A nanobody against an actinomycete acetyltransferase

The starting design was a nanobody (VHH) that lay across a helix of its target, an acetyltransferase from Actinomycetes, with CDR3 reaching the neighbouring strands and loops. All structures were computed, and the effects of mutations came from scoring the modelled interfaces, not from experiment.

Target sequence: MIVRLAGDEDFPGFLGLAAQVEHWFGPMVEEVGFHDAVREHIRRSRALVAVSSGPELLGGLLFGAEASTHHVHWLVISEQARGKGVGRALMSDATRRWVRGPGSIEVVTFGADHPGAVASGARVFYERLGFAPAEPADPGPEGGPRQIYRRTVT

Starting nanobody: EVQVVESGGGLVQPGGSLRLSCAASGFTLSSSSIIMGWYRQAPGNQHERVAIIVYRDRTDYPDSVKGRFTISRDNAKNTGYLQMNSLKSEDTAVYYCAAFDLRNGFKSYWGQGTQVTVSS

Predicted starting complex, target first:
């Protein structure tokens, strides 16, 4: 498994990942706005992919760097690649590349009462990476509860 | 409620100018997770991206409008703009403001559209 910056040729792979999670995150594959968002992150060197010997992406990450508070805008692991350390590898690479000095990283994930919290394991995943539950976030595109998770970086 | 609303469309002669506005409510247009854009659709055609603006006011335009159109935003008013100069008959379309939020999954907010007609 290799984690690297995404190039233009990885764009179809991001659509492949998005197709697997539209039931939680709303329509993406056919949305011009999602296409533009992914391409913008690729162009600005703020997109990572995890790859192996196969043609499919194992995972993808879109990152927003700000002054001292950074954001994981989007993180999706392929269903076939879950439980294999892909998410940890993507997050470690993003932190190394883009988080300089003290600050924090934030991500929005499912709220505790959301059925996707258990089904995806996302809250436990972030907790194991040193994130803690923080403020509630606005509901997701499906109307379900969301929560900010925050990790301090020293 | 969360929405974007366009205004400023109308009839203009070739070579003229128009400024479209996109008022956002229920969310912050300048957030780093927001991509704001203008799209247009002429009859019989697909939607065409006209301009996008992202964090730190980075912008992008297709060749068809580059140098003539300028996207901007006023964070204090939570409003985006499209300045359209040197308008051509080919620019005739319905113009849509859109905002896209990657956080919380993917959310899109589309306006209802405003007609721009360039005719002599």
């Amino acid at each position: 498994m290799i984690v690297r910056l995404a190039g233009d040729e990885d764009f179809p792979g991001f659509l492949g990942l998005a197709a697997q999670v539209e039931h939680w995150f709303g329509p993406m594959v056919e949305e011009v706005g999602f296409h533009d968002a992914v391409r913008e992150h690729i162009r600005r060197s703020r997109a990572l992919v995890a790859v192996s010997s196969g043609p499919e992406l194992l995972g993808g990450l879109l990152f927003g760097a700000e002054a001292s508070t950074h954001h994981v805008h989007w993180l999706v692991i392929s269903e076939q690649a879950r439980g294999k350390g892909v998410g940890r590898a993507l997050m470690s690479d993003a932190t190394r590349r883009w988080v300089r000095g003290p600050g924090s990283i934030e991500v929005v994930t499912f709220g505790a009462d959301h059925p996707g919290a258990v089904a995806s394991g996302a809250r436990v995943f972030y907790e194991r990476l040193g994130f803690a539950p923080a403020e509630p976030a606005d509901p997701g595109p499906e109307g379900g509860p969301r929560q900010i998770y925050r990790r301090t970086v020293t | 409620e969360v929405q974007v609303v366009e205004s400023g469309g109308g009839l203009v002669q070739p070579g003229g100018s128009l400024r479209l506005s996109c008022a956002a409510s229920g969310f912050t247009l300048s957030s780093s997770s927001i991509i704001m854009g203008w799209y247009r659709q002429a009859p019989g055609n697909q939607h065409e991206r006209v301009a996008i603006i992202v964090y730190r006011d980075r912008t992008d335009y297709p060749d068809s409008v580059k140098g003539r159109f300028t996207i901007s935003r006023d964070n204090a008013k939570n409003t985006g703009y499209l300045q359209m100069n040197s308008l051509k008959s080919e620019d005739t379309a319905v113009y849509y403001c859109a905002a896209f939020d990657l956080r919380n999954g993917f959310k899109s907010y589309w306006g209802q559209g405003t007609q721009v007609t360039v005719s002599s």

Numbering runs sequentially along each chain and follows no antibody scheme. In CDR3, F100, L102 and F106 covered the target's helical G33, F34 and A37, while R103, N104 and K107 reached target V108 and the stretch from D138 to R146. Framework Y39 and R49 bonded to target D36, and the binder's S32 and Y55 met target E66. Each mutant was made from the working design, the best nanobody up to that point, and compared with it.

1. D60→N + L102→N altered a CDR2 aspartate that grazed target R43 and a CDR3 leucine nestled against target F34, A37 and H73. The modelled interface deteriorated sharply. N60 remained peripheral, N102 kept only H73, and binder F106 lost its backbone hydrogen bond to target F25. A small polar amide probably covered the nonpolar patch poorly, though its effect was not isolated.

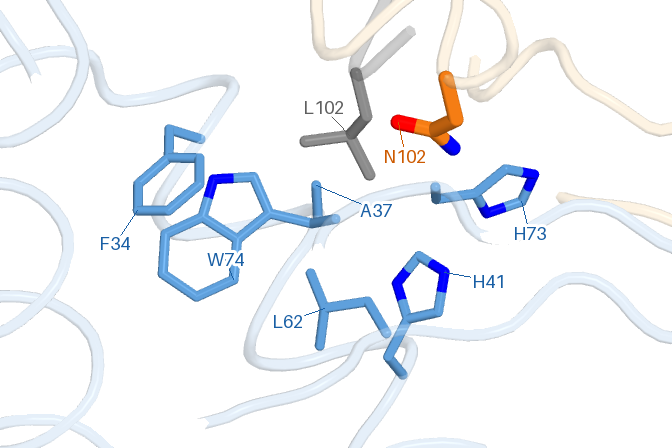
L102→N beside target F34, A37 and H73, with the old side chain gray, the new one orange and target residues blue. Only one of the repeated predictions is pictured each time, with dashes for its possible hydrogen bonds; the text counts only contacts that most of the models share.

2. S32→H + L102→E replaced the same leucine and the CDR1 serine hydrogen-bonded to target E66. The mutant scored about level with the working design and was not kept. H32 hardly reached E66. E102 gave up F34 and A37 but formed a salt bridge with target R44, while binder F106 spread onto target A37, L62 and W74. These gains may have offset the lost leucine packing.

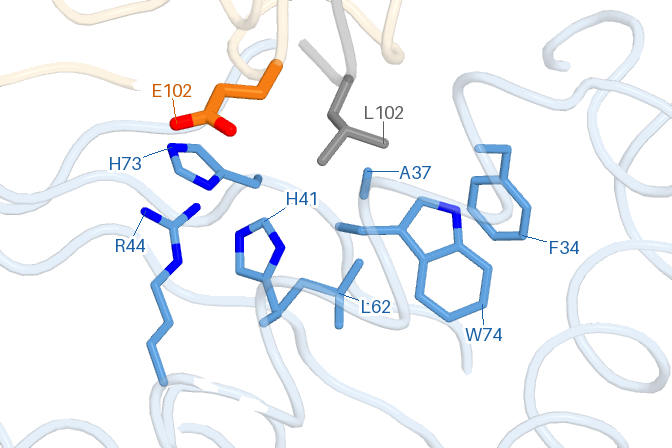
L102→E among target F34, A37, R44 and H73.

3. F100→W + L102→N enlarged the CDR3 ring resting on target G33 and replaced the leucine beside target F34, A37 and H73. This pair underperformed badly in silico. W100 added target D36, but N102 retained only H73, and binder F106 lost its contacts with target F25, E31 and G33. The recurring result cast suspicion on asparagine, which offered neither leucine's nonpolar surface nor glutamate's charge.

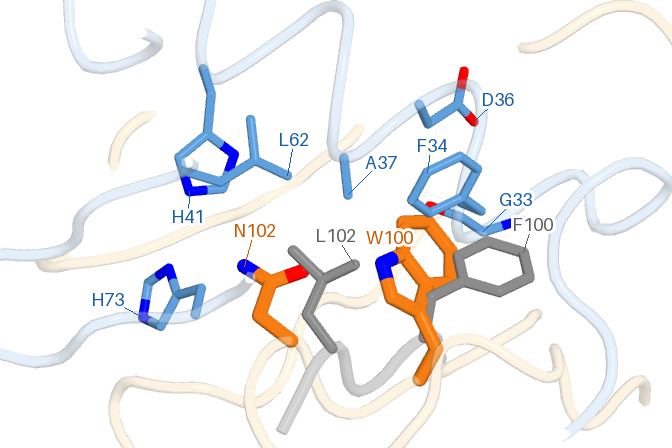
F100→W + L102→N near target G33, D36, A37 and H73.

4. L102→K + R103→L changed that leucine together with its neighbour, an arginine lying against target V108. The mutant scored far below the working design. Its position on the target could not be modelled reliably, so contacts offered no explanation.

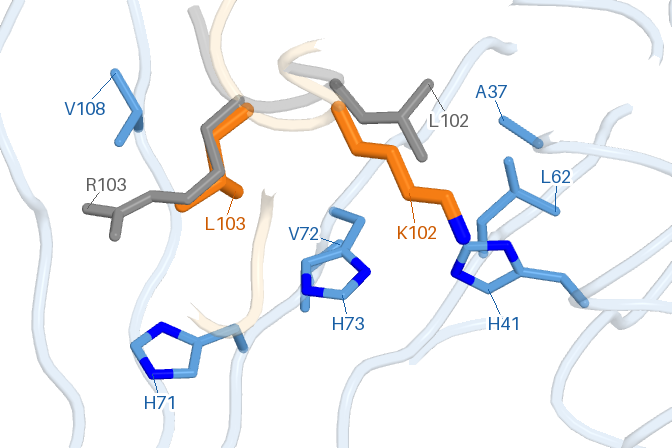
L102→K + R103→L overlaid on the working design's pose, near target A37, H73 and V108.

5. R58→K + N104→L involved a CDR2 arginine close to target R44 and a CDR3 asparagine that touched target V108 and R146 and bonded to the D138 backbone. The modelled interaction got weaker. K58 left the positive charges adjacent. L104 packed against target T109, F110 and R146 but could not supply the side-chain hydrogen bond, and binder F106 and K107 also lost bonds to the target backbone, suggesting a displaced loop.

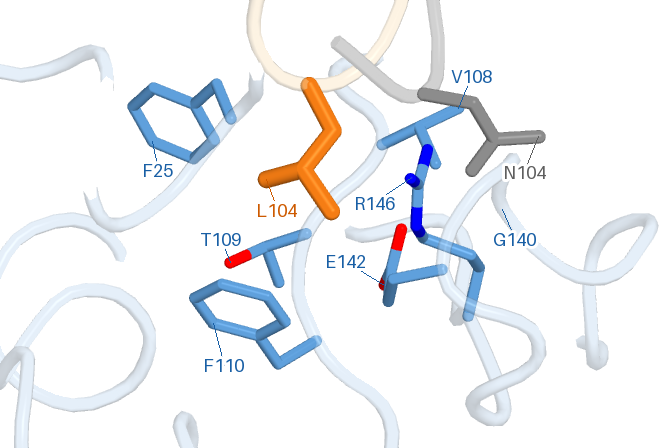
N104→L beside target V108, T109, F110 and R146.

6. S32→I + N104→G removed the side chains that hydrogen-bonded to target E66 and D138. The modelled interface was rated about the same, and the starting design stayed. I32 lay against target A65, E66 and H71, and the G104 backbone bonded to target R146. The new contacts may have balanced the lost hydrogen bonds, including that between binder F106 and target F25.

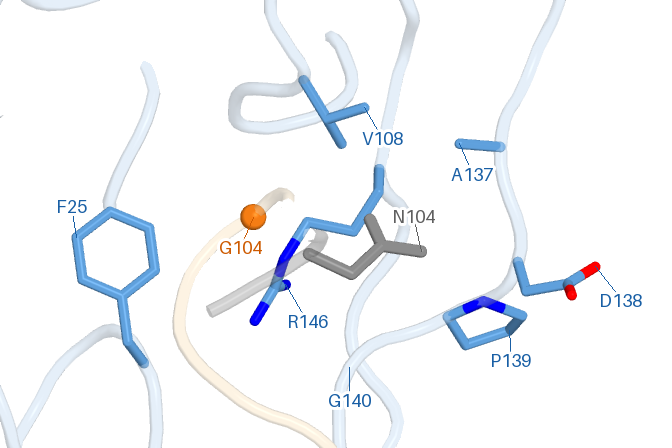
N104→G near target V108, D138 and R146.

7. G105→P + S108→F changed CDR3 residues that only brushed target F25 and E31, respectively. The combination was expected to reduce affinity. P105 reached target H73 and R146, and F108 met target G33, but binder L102 left target F34 and A37, and binder R103 left target V108. A stiffer, bulkier loop apparently traded useful packing for less valuable contacts.

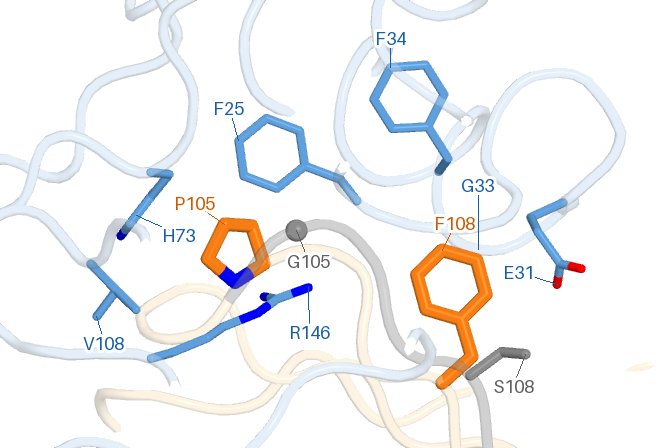
G105→P + S108→F with target F25, E31, G33, H73 and R146.

8. S33→M + G105→N enlarged a CDR1 serine at the edge of target H73 and the glycine near target F25. The modelled interaction became much weaker. M33 found target H71, while N105 touched target F25 and P141 and bonded to R146. As with proline at 105, however, binder L102 lost target F34 and A37, hinting that glycine helped the loop seat its leucine.

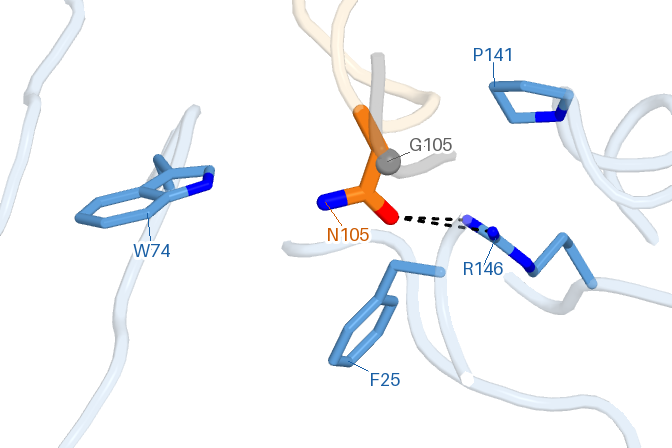
G105→N among target F25, W74, P141 and R146.

9. F100→N + F106→W exchanged the ring over target G33 and another spanning target M28, E31, G33 and F34. The mutant fell far below the working design in silico. N100 still touched G33, but W106 retained only G33 and F34 and lost the backbone bond to target F25. The larger indole may have fitted poorly, although removing the ring at 100 could also have mattered.

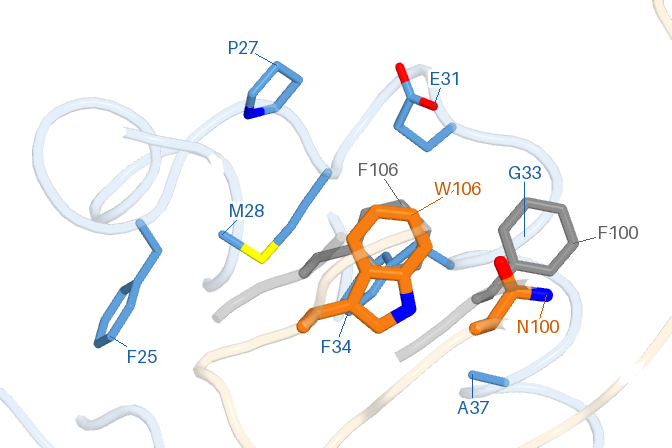
F100→N + F106→W against target F25, M28, E31, G33 and F34.

10. Y55→F + K107→R modified a CDR2 tyrosine touching target E66 and a CDR3 lysine that bonded to the target P139 backbone and lay along G140 and P141. The modelled interface improved, and this became the working design. F55 settled among target H41, R44, R46, G64, A65 and H73. R107 added a bond to the G140 backbone, and binder R49 gained a salt bridge with target E40. Losing the hydroxyl plausibly let the ring enter a more enclosed site, while arginine offered extra hydrogen-bond donors; either could have contributed.

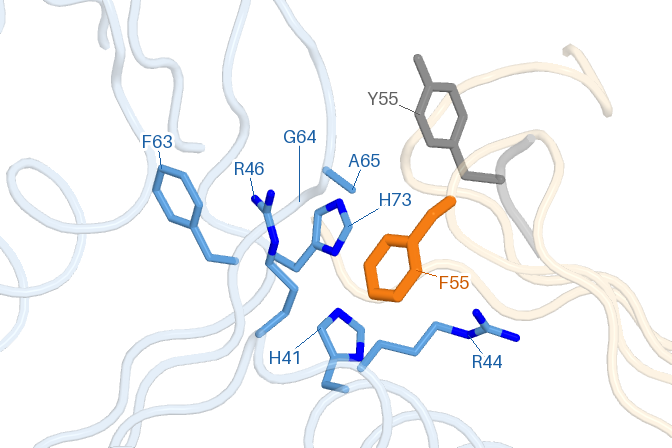
Y55→F among target H41, R44, R46, G64, A65 and H73.

11. V54→F + R56→G flanked that ring, replacing a valine against target E40 and an arginine without a lasting partner. The mutant outperformed the working design in silico and replaced it. F54 covered target D36 as well as E40, while G56 made no stable contact. Binder R58 took over the E40 salt bridge from R49, and binder S33 bonded to target H73, although framework Y39 lost its bond to D36. A broader side chain and a more flexible turn may together have reseated CDR2.

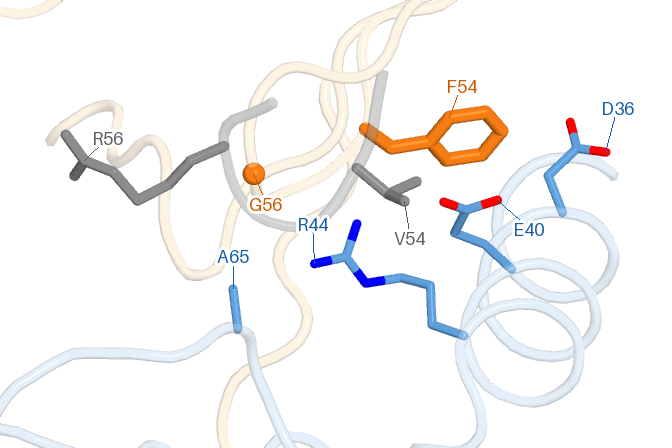
V54→F + R56→G near target D36, E40, R44 and A65.

12. F106→E + S108→R put charges in place of the ring on target M28, E31, G33 and F34 and a serine now hydrogen-bonded to E31. The modelled interface deteriorated greatly. R108 formed a salt bridge with E31, but E106 kept only M28 and F34. A carboxylate was probably ill suited to this nonpolar patch with an acidic rim.

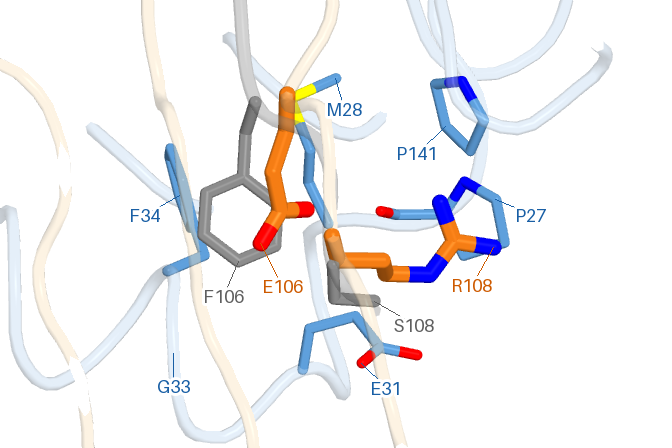
F106→E + S108→R beside target M28, E31, G33 and F34.

13. I34→V + N104→G trimmed a CDR1 residue with no persistent target contact and an asparagine that by now only skimmed target V108. The pair was expected to enhance affinity and was carried forward. V34 stayed off the interface, the G104 backbone bonded to target R146, binder L102 gained target F34 and W74, and binder R103 gained target H73. Glycine may have let CDR3 settle, but it brought no net gain in mutant 6, so the accompanying mutation or the remodelled CDR2 probably mattered too.

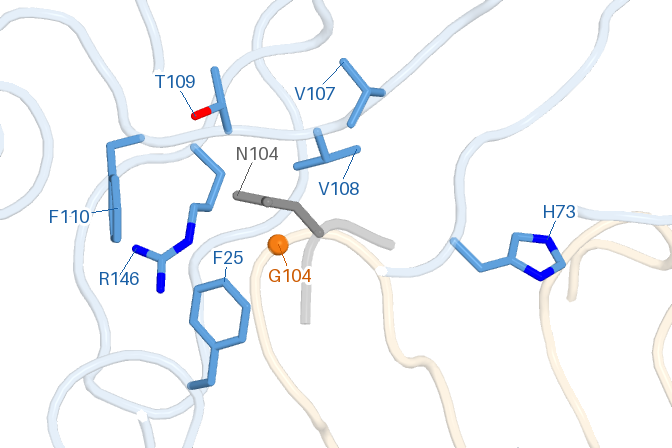
N104→G with target H73, V108 and R146.

14. F54→M + R58→K replaced the ring on target D36 and E40 and the arginine paired with E40. The modelled interaction was essentially as strong as before, and the working design was retained. M54 touched target E40 and H41, while K58 gave up the salt bridge and lay against target R44. Restored contacts from framework Y39 to target V32 and D36 may have compensated.

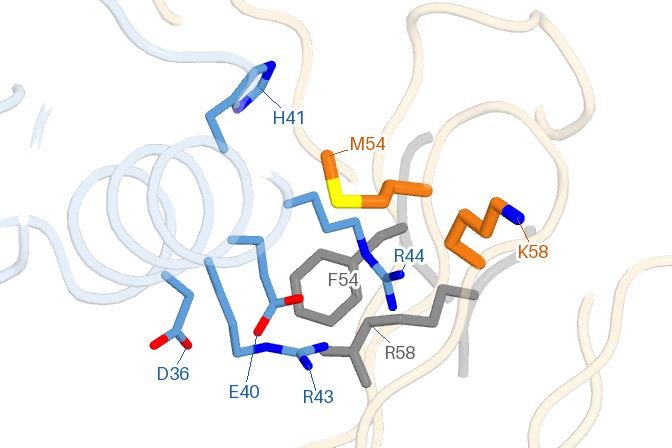
F54→M + R58→K along target D36, E40, H41 and R44.

15. S32→D + G56→N changed a serine whose backbone bonded to target H73 and a glycine loosely adjoining target R44 and A65. The mutant scored below the working design. D32 added a hydrogen bond to target H71, and N56 bonded to target E40. Yet binder S33 and F106 lost their bonds to target H73 and F25, and binder L102 left target W74. The new polar contacts seemingly did not repay that disturbance.

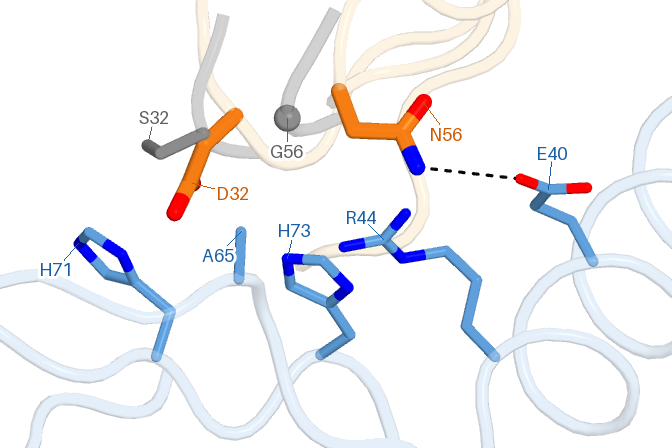
S32→D + G56→N near target E40, R44, H71 and H73.

16. F54→L + F106→I substituted branched aliphatic chains for the ring on target D36 and E40 and the ring on target M28, E31, G33 and F34. A large reduction in affinity was predicted. L54 lost D36, I106 lost E31 and the backbone bond to target F25, and binder L102 slipped off target F34 and W74. Hydrophobicity alone apparently could not replace the shape of one or both rings.

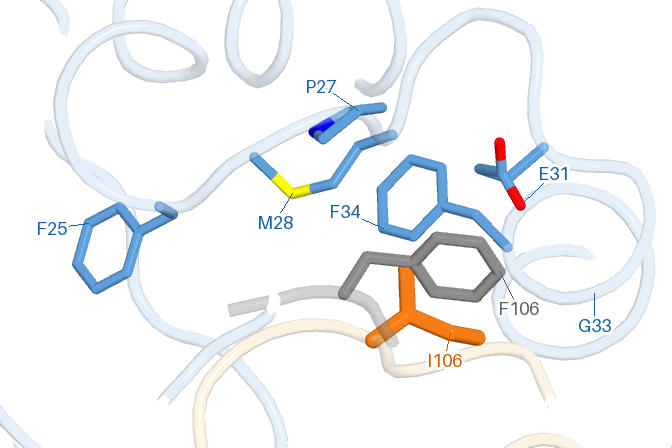
F106→I against target F25, M28, E31, G33 and F34.

17. G104→F + F106→I added a ring where the backbone bonded to target R146 and again removed the one spanning target M28, E31, G33 and F34. The mutant underperformed by a wide margin in silico. F104 kept the bond and packed against target V108, A137 and R146, but I106 touched only F34, which binder L102 no longer reached. Packing at 104 seemed unable to make up for the missing ring and may itself have shifted the loop.

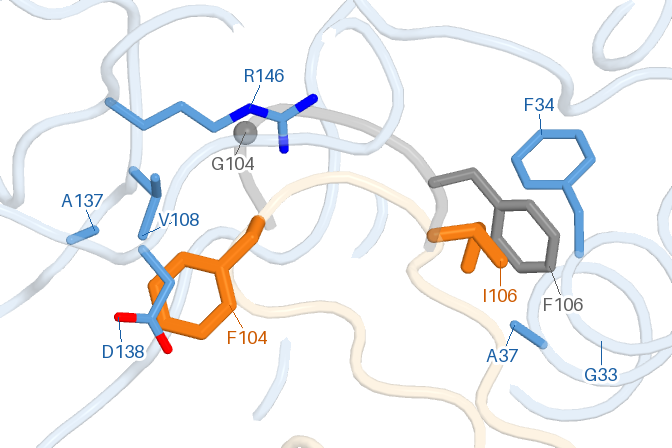
G104→F + F106→I with target F34, V108, A137 and R146.

The best design overall was mutant 13, which carried I34→V + V54→F + Y55→F + R56→G + N104→G + K107→R. It scored far above the starting design, and its interface was predicted with confidence.

Final nanobody: EVQVVESGGGLVQPGGSLRLSCAASGFTLSSSSVIMGWYRQAPGNQHERVAIIFFGDRTDYPDSVKGRFTISRDNAKNTGYLQMNSLKSEDTAVYYCAAFDLRGGFRSYWGQGTQVTVSS

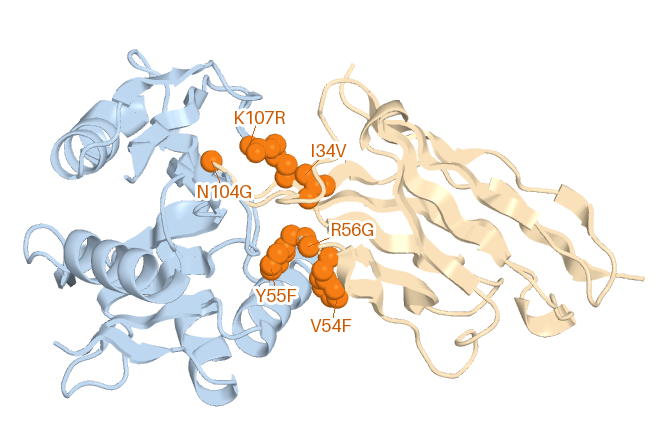
The whole final complex, with the target pale blue, the binder pale orange and side chains that differ from the start as orange spheres.

The predictions favored a binder that covered the target's nonpolar patch around M28, G33, F34 and A37 with phenylalanines at 100 and 106 and leucine at 102. Glutamate at 102 was tolerated in a mutant where it reached target R44. Glycines at 104 and 105 suited this loop, as did arginine at 107, donating to the target backbone at P139. In CDR2, the preferred arrangement had phenylalanine at 55 among target H41, R44 and H73, a sizeable nonpolar residue at 54 over target E40, and glycine at 56. Serines at 32 and 33 supplied hydrogen bonds to target H73.

The models disfavored mutants that replaced binder F106, put asparagine at 102 or added a side chain at 105. Because mutations came in pairs, these preferences remained inferences. The recurring pattern to avoid was a new contact gained at the cost of the packing of binder L102 and F106.